# A nanobody on the helical face of an MmcQ-like protein

The surface covered by this nanobody consisted of a helical stretch and neighboring loops of an MmcQ-like protein from Burkholderiaceae. All structures and effects described here came from computational prediction, and no binding was measured.

Target: MVQKNDVVDDWRAFCLSMPAAIEDMPFGPEVLVYKVAGKVFALLAWQDEPPRMNLKCEPNLALSLRQEYPSVTGGYHMNKKHWNTVQLDGVIDEETIQDWVRASYDLVYLSLPKKIQQQMLSMTYEV

Starting nanobody: DVQLVESGGGLVQPGGSLRLSCAASESIYSFHPMAWYRQGPGEQRELVAVIFYSGPTIYADSVKGRFTISRDNAKNMVYLLMSNLRPEDTAVYYCNRVNAGPWGQGTQVTVSS

Backbone model:
């Protein structure tokens, strides 16, 4: 319905606000994939009820989050050591999930080859 | 529109130190990777340092060990502590979020005896 689509659209906009982020649909329209320099930092399964998001996470923290939050589980169809699945069910506040998206982005960006990191940091799309 | 105001530049002797400050008008910039850039006379703007939301930093090879980028998210501030300054560090310094934003006026750093 319209309310679910508003929530999904808000998360799409947030993921796209990350520097040089692009949206892709390599598995079809049911899953939105967000990449930086070809590397995935977030997946959004927007048709699920509730919607869910896969995010990269430091392994020890990932385990701790799963123990703390019932809405957090091992990454669905992802490496469970490095990825969590987060249900967007309203139980975990948006600001907390936003912090996790930012942390996922940082991990993925910093895993890029150093030359690629420097090339991307030198690019500007404004002025 | 978010505004970025750089300050703290000046004239300093080789080997000296300066601390540059970057004030952002909106807290949204405190959540993005932030960077310092510089542009010397007749040169293209180049990256100096980056600080990511979660804390990691990246430095240009020419400034590693001499410059330190930091941020204060509560005050919407980004800083660049410059030590052991050299004449080749002379430039207008700009802060901005990575890959985005209009540029501010910058702050001039001049290293000269």
């Amino acid at each position: 319905m319209v309310q679910k689509n508003d929530v999904v659209d808000d998360w799409r906009a947030f993921c796209l606000s990350m520097p040089a982020a692009i949206e892709d649909m390599p598995f079809g329209p049911e899953v939105l994939v967000y990449k930086v320099a070809g590397k995935v930092f977030a997946l959004l399964a927007w048709q699920d009820e509730p919607p869910r998001m896969n995010l990269k996470c430091e392994p020890n923290l990932a385990l701790s989050l799963r123990q703390e939050y019932p809405s957090v589980t091992g990454g669905y169809h992802m490496n469970k050591k490095h990825w969590n699945t987060v249900q967007l069910d309203g139980v975990i506040d948006e600001e907390t999930i936003q912090d996790w998206v930012r942390a996922s982005y940082d991990l993925v960006y910093l895993s890029l080859p150093k030359k690629i990191q420097q090339q991307m940091l030198s690019m500007t799309y404004e002025v | 529109d978010v505004q970025l105001v750089e300050s703290g530049g000046g004239l300093v002797q080789p080997g000296g130190s300066l601390r540059l400050s970057c004030a952002a008008s909106e807290s949204i910039y405190s959540f993005h990777p932030m960077a310092w850039y510089r542009q010397g006379p007749g040169e293209q703007r180049e990256l100096v340092a980056v600080i990511f939301y979660s804390g990691p930093t990246i430095y240009a090879d020419s400034v590693k060990g001499r410059f330190t980028i930091s941020r204060d998210n509560a005050k919407n501030m980004v800083y660049l502590l410059m030590s052991n300054l050299r004449p080749e560090d002379t430039a207008v310094y700009y802060c901005n979020r990575v890959n985005a934003g209009p540029w501010g006026q910058g702050t001039q750093v001049t290293v000269s005896s």

Residues are numbered sequentially along each chain, without an antibody numbering scheme. Every substitution was in the binder, whose three recognition loops are called CDR1, CDR2 and CDR3.

## The binder's loops across the target face

The first variant combined His32Asn in CDR1 with Phe52Asn in CDR2. His32 had grazed target Ser17, Met18 and Pro19, while Phe52 lay against Asp106, Tyr109 and Leu110. Predicted binding fell relative to the starting design, and no reliable pose emerged. A small amide may have been a poor replacement for a ring on that largely nonpolar patch.

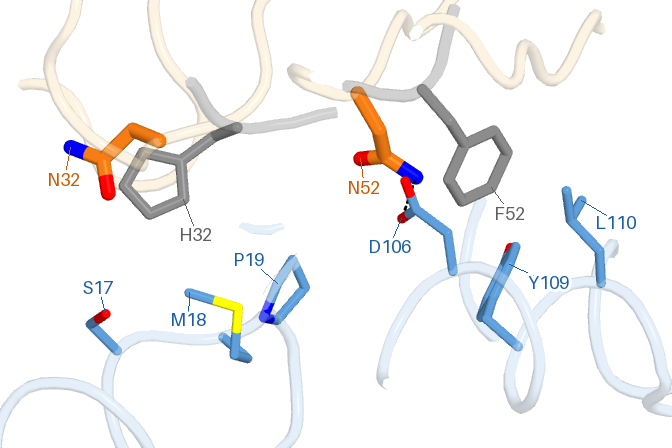
Phe52Asn and His32Asn near target Pro19, Asp106, Tyr109 and Leu110, with old side chains gray, new ones orange and target residues blue. Dashes in these pictures mark polar contacts in a single prediction; the text follows the consensus of the predictions, so the two can differ.

Ser54Thr in CDR2 came with Ala100Val in CDR3. Ser54 had hydrogen-bonded to target Asp106 through backbone and side chain; Ala100 had no lasting contact. The variant was predicted to bind more readily and became the running best. Thr54 kept both bonds and added contact with target Ala103, plausibly through its extra methyl group. Val100 stayed clear of the target, though its contribution was not isolated.

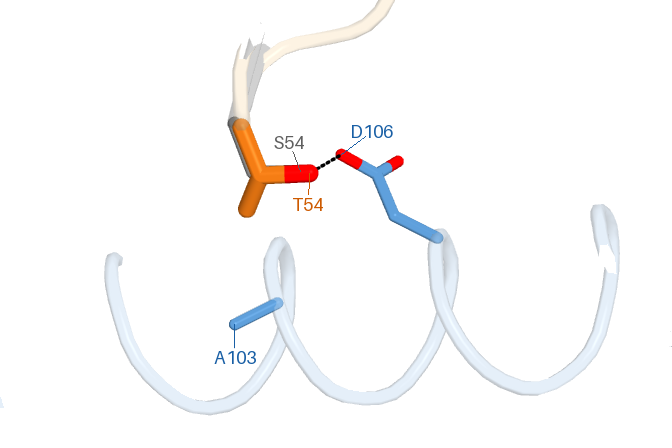
Ser54Thr beside target Ala103 and Asp106.

Arg97Leu and Asn99Ile altered CDR3, where Arg97 had no stable target contact and Asn99 rested on target Tyr125. The computed effect on binding was strongly detrimental, with no dependable pose. Removing two polar side chains may have disturbed the loop.

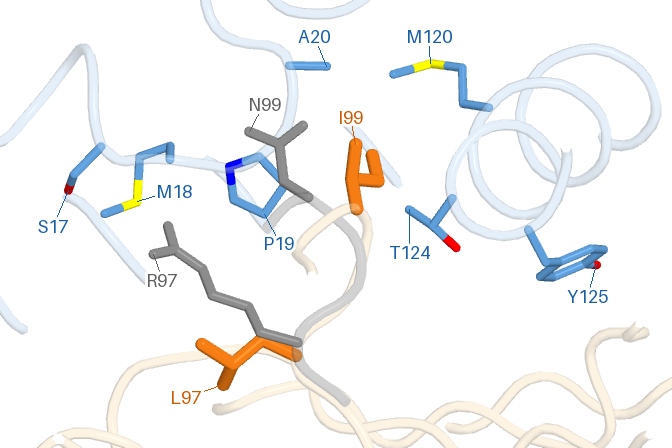
Asn99Ile and Arg97Leu near target Pro19, Met120, Thr124 and Tyr125.

## Around the target's Arg102 and Asp106

Phe31Ser accompanied Tyr53Phe. Phe31 made no persistent contact in the running best, while Tyr53 touched target Asp99 and Arg102, hydrogen-bonding to Asp99 and, through its backbone, to Asp106. Predicted binding rose, and both substitutions were carried forward. In a shifted pose, Ser31 brushed Arg102, and Phe53 kept the backbone bond while meeting Met18, Pro19, Arg102, Tyr105 and Asp106. Binder Ile58 also gained contact with Leu110. Losing the hydroxyl may have freed the ring to settle elsewhere.

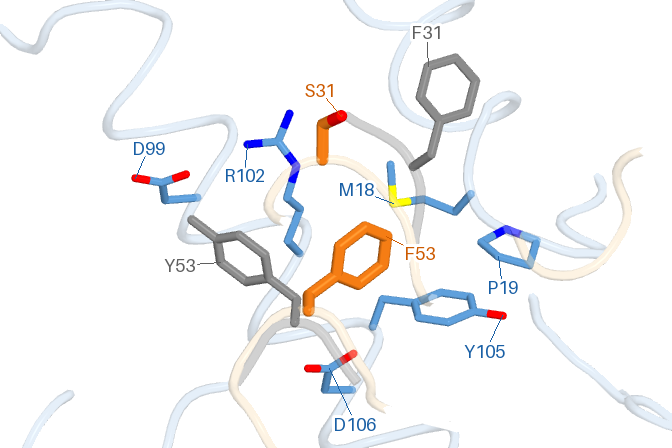
Tyr53Phe and Phe31Ser with target Met18, Pro19, Asp99, Arg102, Tyr105 and Asp106.

Pro33Phe, Phe52Ile and Phe53Ile replaced the proline touching target Pro19 and both CDR2 rings flanking Asp106. The variant was expected to bind far less readily and could not be placed reliably. Branched isoleucines probably could not reproduce the broad contact of flat rings.

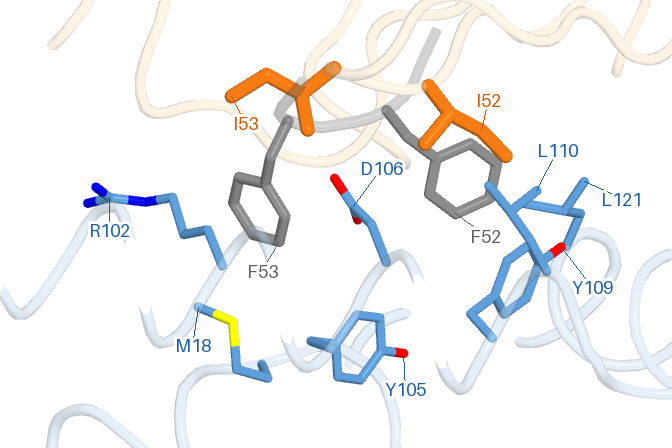
Phe53Ile and Phe52Ile near target Arg102, Tyr105, Asp106, Tyr109 and Leu110.

Pro33Leu, Phe53Gly and Asn99Arg changed the residues lying on target Pro19, the Arg102 region and Thr124, respectively. The modelled effect on binding was severely unfavorable, leaving the pose uncertain. Deleting the Phe53 ring was one plausible cause, and the long, charged arginine another.

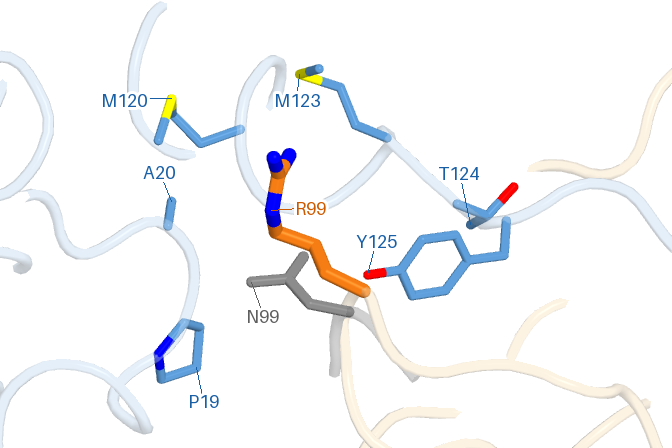
Asn99Arg near target Met120, Met123, Thr124 and Tyr125.

## CDR1 between the Pro19 loop and the helix

His32Asn was paired with Pro33Leu. His32 had lightly touched target Ser17 and Pro19, and Pro33 sat against Pro19. Predicted binding was about level with the running best, which was retained. The pose shifted: Asn32 hydrogen-bonded to Asp106 and the Arg102 backbone, and Leu33 met Tyr105. Binder Phe53 gained Asp99 but left Met18, Pro19 and Tyr105, so gains and losses may have cancelled.

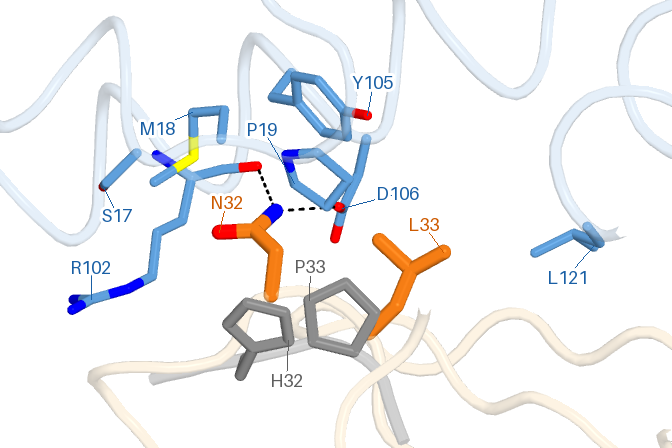
His32Asn and Pro33Leu with target Pro19, Arg102, Tyr105 and Asp106.

His32Asn was then combined with Phe53Tyr, exchanging the lightly engaged histidine and the ring that spanned target Met18 to Tyr105. The variant was predicted to bind less readily. Asn32 bonded to Asp106, and Tyr53 regained its bond to Asp99 but lacked the contacts with Met18, Pro19 and Tyr105. The added hydrogen bonds apparently did not repay the lost packing.

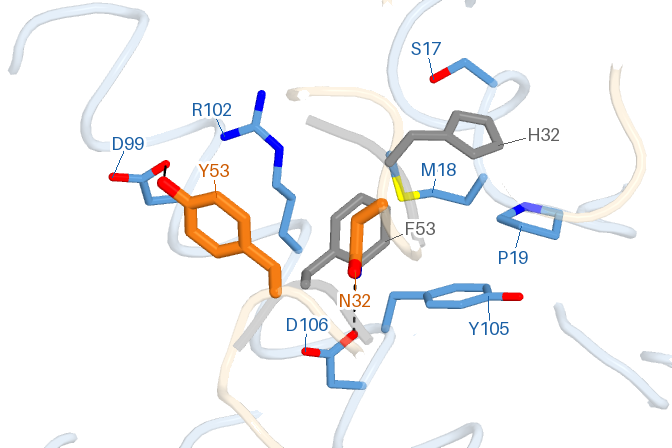
Phe53Tyr and His32Asn with target Met18, Pro19, Asp99, Arg102 and Asp106.

Ser30Trp joined His32Asn and Pro33Leu. Ser30 had skimmed target Arg102, while the other two residues bordered Pro19. The computed effect on binding was favorable, giving a new running best. In a shifted pose, Asn32 hydrogen-bonded to Asp106 and to both backbone and side chain of Arg102, and leaned on Tyr105. Leu33 reached Tyr109, binder Asn99 gained Met123, and Phe53 again traded Met18, Pro19 and Tyr105 for Asp99.

Since the pair without Ser30Trp had been neutral, tryptophan made the difference in this setting. It had no consistent target contact, so it may have acted by shaping CDR1.

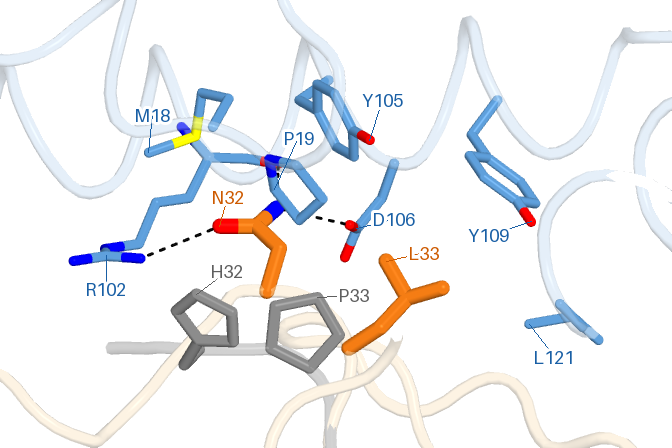
His32Asn and Pro33Leu with target Arg102, Tyr105, Asp106 and Tyr109.

Asn32Pro and Phe53Tyr replaced the amide bonded to target Arg102 and Asp106 and the ring lying on Asp99 and Arg102. Predicted binding dropped sharply. Pro32 touched Met18, Pro19, Arg102 and Tyr105 but formed no hydrogen bonds, and binder Ile58 lost Leu121. New bonds from Tyr53 to Asp99 and from the Trp30 backbone to Arg102 seemingly could not replace the asparagine's network.

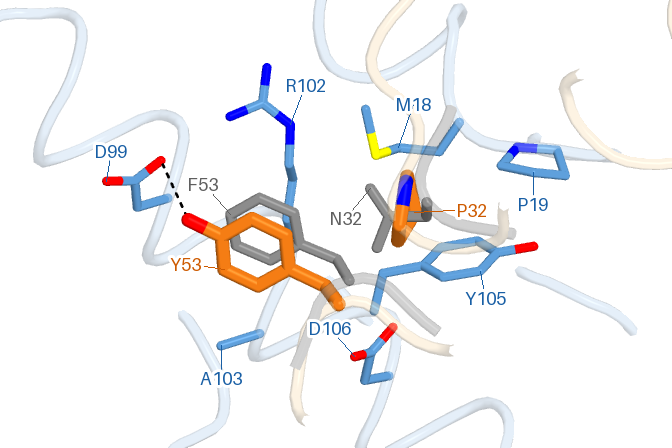
Asn32Pro and Phe53Tyr with target Pro19, Asp99, Arg102, Tyr105 and Asp106.

## From Asp106 toward Leu110 and Leu121

Asn32Asp and Phe52Tyr altered that same amide and the ring on target Asp106, Tyr109 and Leu110. The variant was expected to bind much less readily and had no credible pose. Aspartate would put a negative charge beside Asp106, and the tyrosine hydroxyl might have been buried without a partner.

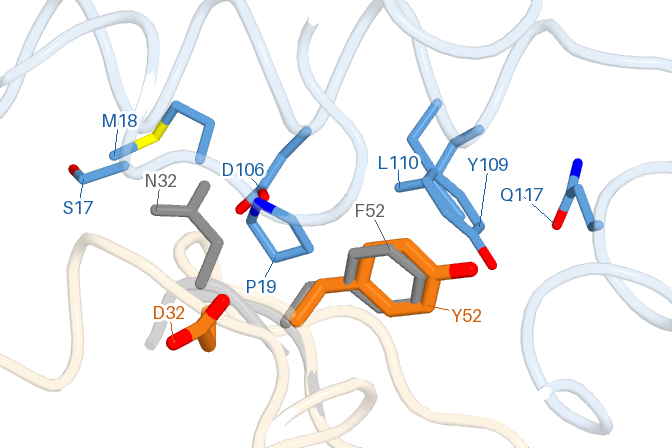
Asn32Asp and Phe52Tyr, overlaid on the earlier pose, near target Asp106, Tyr109 and Leu110.

Thr54Leu, Pro56Gln and Asn99Met came together. Thr54 had bonded to target Asp106, Pro56 touched Leu110, and Asn99 bonded to the Met120 backbone beside Met123 and Tyr125. The modelled effect on binding was detrimental. Leu54 lost the side-chain bond, Gln56 still touched Leu110, and Met99 lay on Pro19, Ala20 and Met120 without bonding. Binder Asn32 also lost a bond to Arg102. The missing polar anchors were a likely cause.

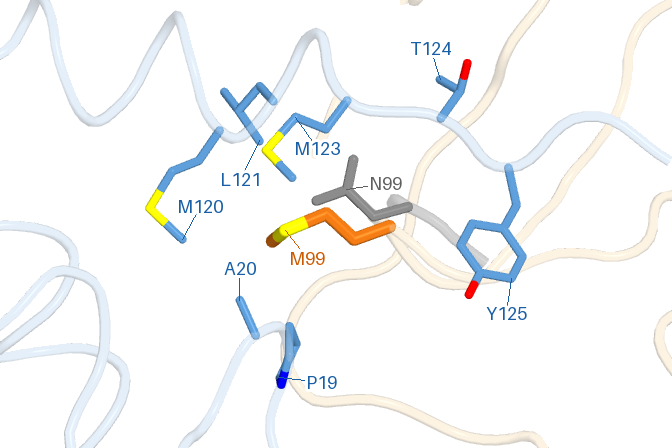
Asn99Met with target Pro19, Ala20, Met120, Met123 and Tyr125.

Phe52Ile, Phe53Trp and Pro56Tyr reshaped CDR2, where the old residues covered the target helix from Asp99 to Leu110. Predicted binding fell steeply, and no trustworthy pose remained. Losing one ring while adding bulk at two neighboring positions may have spoiled the fit.

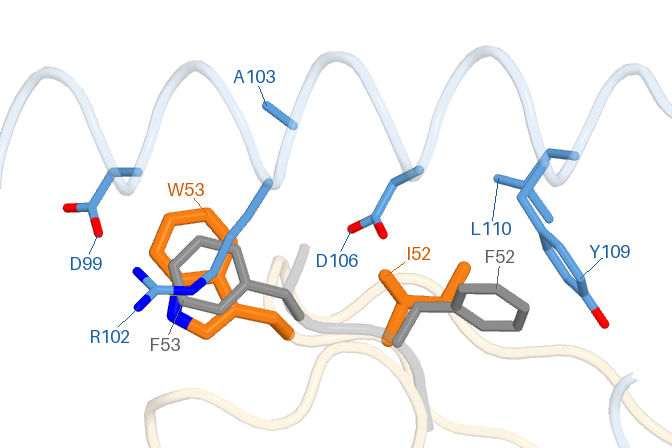
Phe53Trp and Phe52Ile near target Asp99, Arg102, Asp106, Tyr109 and Leu110.

Ile58Phe and Val98Leu enlarged two side chains resting on target Leu121. The variant was predicted to bind far less readily. Phe58 moved to Leu110, Leu98 spread over Pro19, Met120, Leu121 and Tyr125, and binder Leu33 gained Pro19. However, Asn32 lost a bond to Arg102 and Asn99 its bond to Met120, suggesting that the added bulk displaced these anchors.

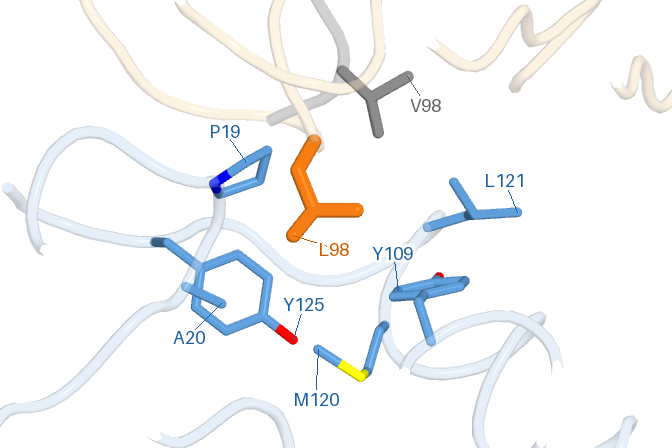
Val98Leu with target Pro19, Met120, Leu121 and Tyr125.

## The CDR1 and CDR2 contacts near Tyr109

Asn32Val and Leu33Asp replaced the partner of target Arg102 and Asp106 and the leucine against Tyr109. The computed effect on binding was strongly unfavorable, with the pose unresolved. The pair probably inverted the local chemistry, putting a nonpolar group among hydrogen-bond partners and a charge against an aromatic ring.

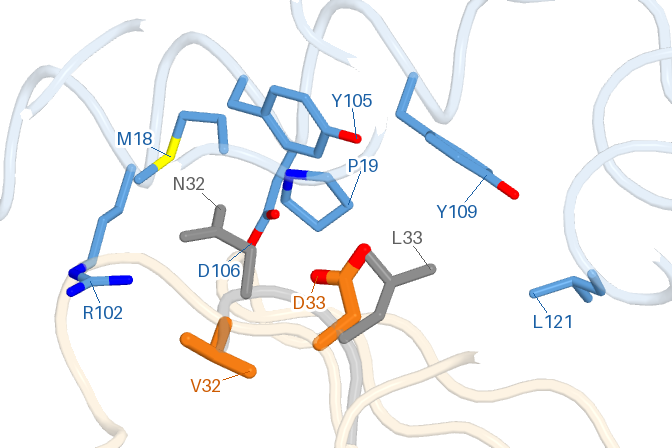
Asn32Val and Leu33Asp, overlaid on the earlier pose, near target Arg102, Asp106 and Tyr109.

Ser31Gln accompanied Phe52Tyr. Ser31 had glancing contacts with target Pro19 and Arg102, and Phe52 covered Asp106, Tyr109 and Leu110. Predicted binding was far below the running best, with no convincing pose. Both variants carrying Tyr52 thus fared badly, hinting that the site had no room for a hydroxyl.

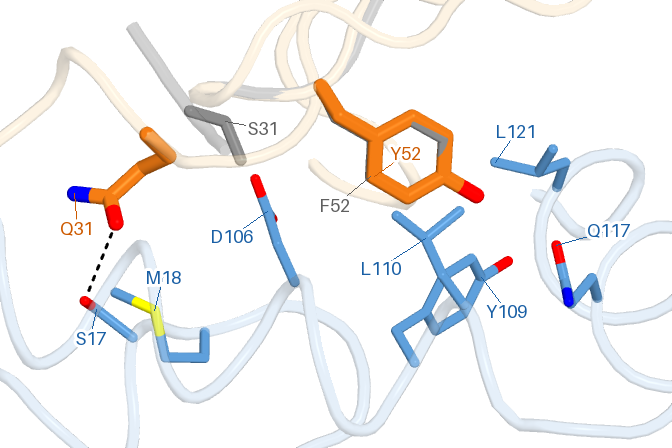
Phe52Tyr and Ser31Gln near target Met18, Asp106, Tyr109 and Leu110.

## The whole interface

The best design overall carried Ser30Trp, Phe31Ser, His32Asn, Pro33Leu, Tyr53Phe, Ser54Thr and Ala100Val. It was predicted to bind far better than the start, although confidence in its interface was only moderate.

Final nanobody: DVQLVESGGGLVQPGGSLRLSCAASESIYWSNLMAWYRQGPGEQRELVAVIFFTGPTIYADSVKGRFTISRDNAKNMVYLLMSNLRPEDTAVYYCNRVNVGPWGQGTQVTVSS

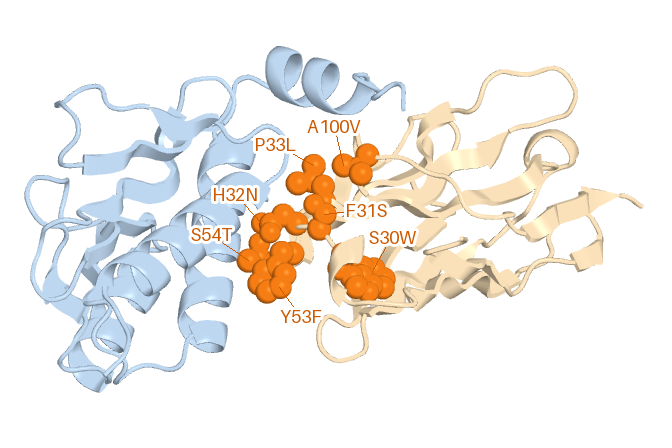
The final complex, with the target pale blue, the binder pale orange and the side chains that differ from the start as orange spheres.

The predictions favored small, neutral hydrogen-bonding side chains at three binder positions: Asn32 for target Arg102 and Asp106, Thr54 for Asp106, and Asn99 for the Met120 backbone. Around them they favored nonpolar packing: Phe52 on Tyr109 and Leu110, Phe53 on Asp99 and Arg102, Leu33 on Tyr109, Pro56 on Leu110, and Leu47, Val50, Ile58 and Val98 around Leu121. Trp30 helped alongside Asn32 and Leu33, apparently indirectly.

The predictions disfavored replacing either CDR2 phenylalanine, even with tyrosine, as well as removing the polar anchors, placing acidic residues at binder positions 32 or 33, and adding bulk around Leu121. Because substitutions always came in groups, these preferences were firmer as a pattern than at any single position.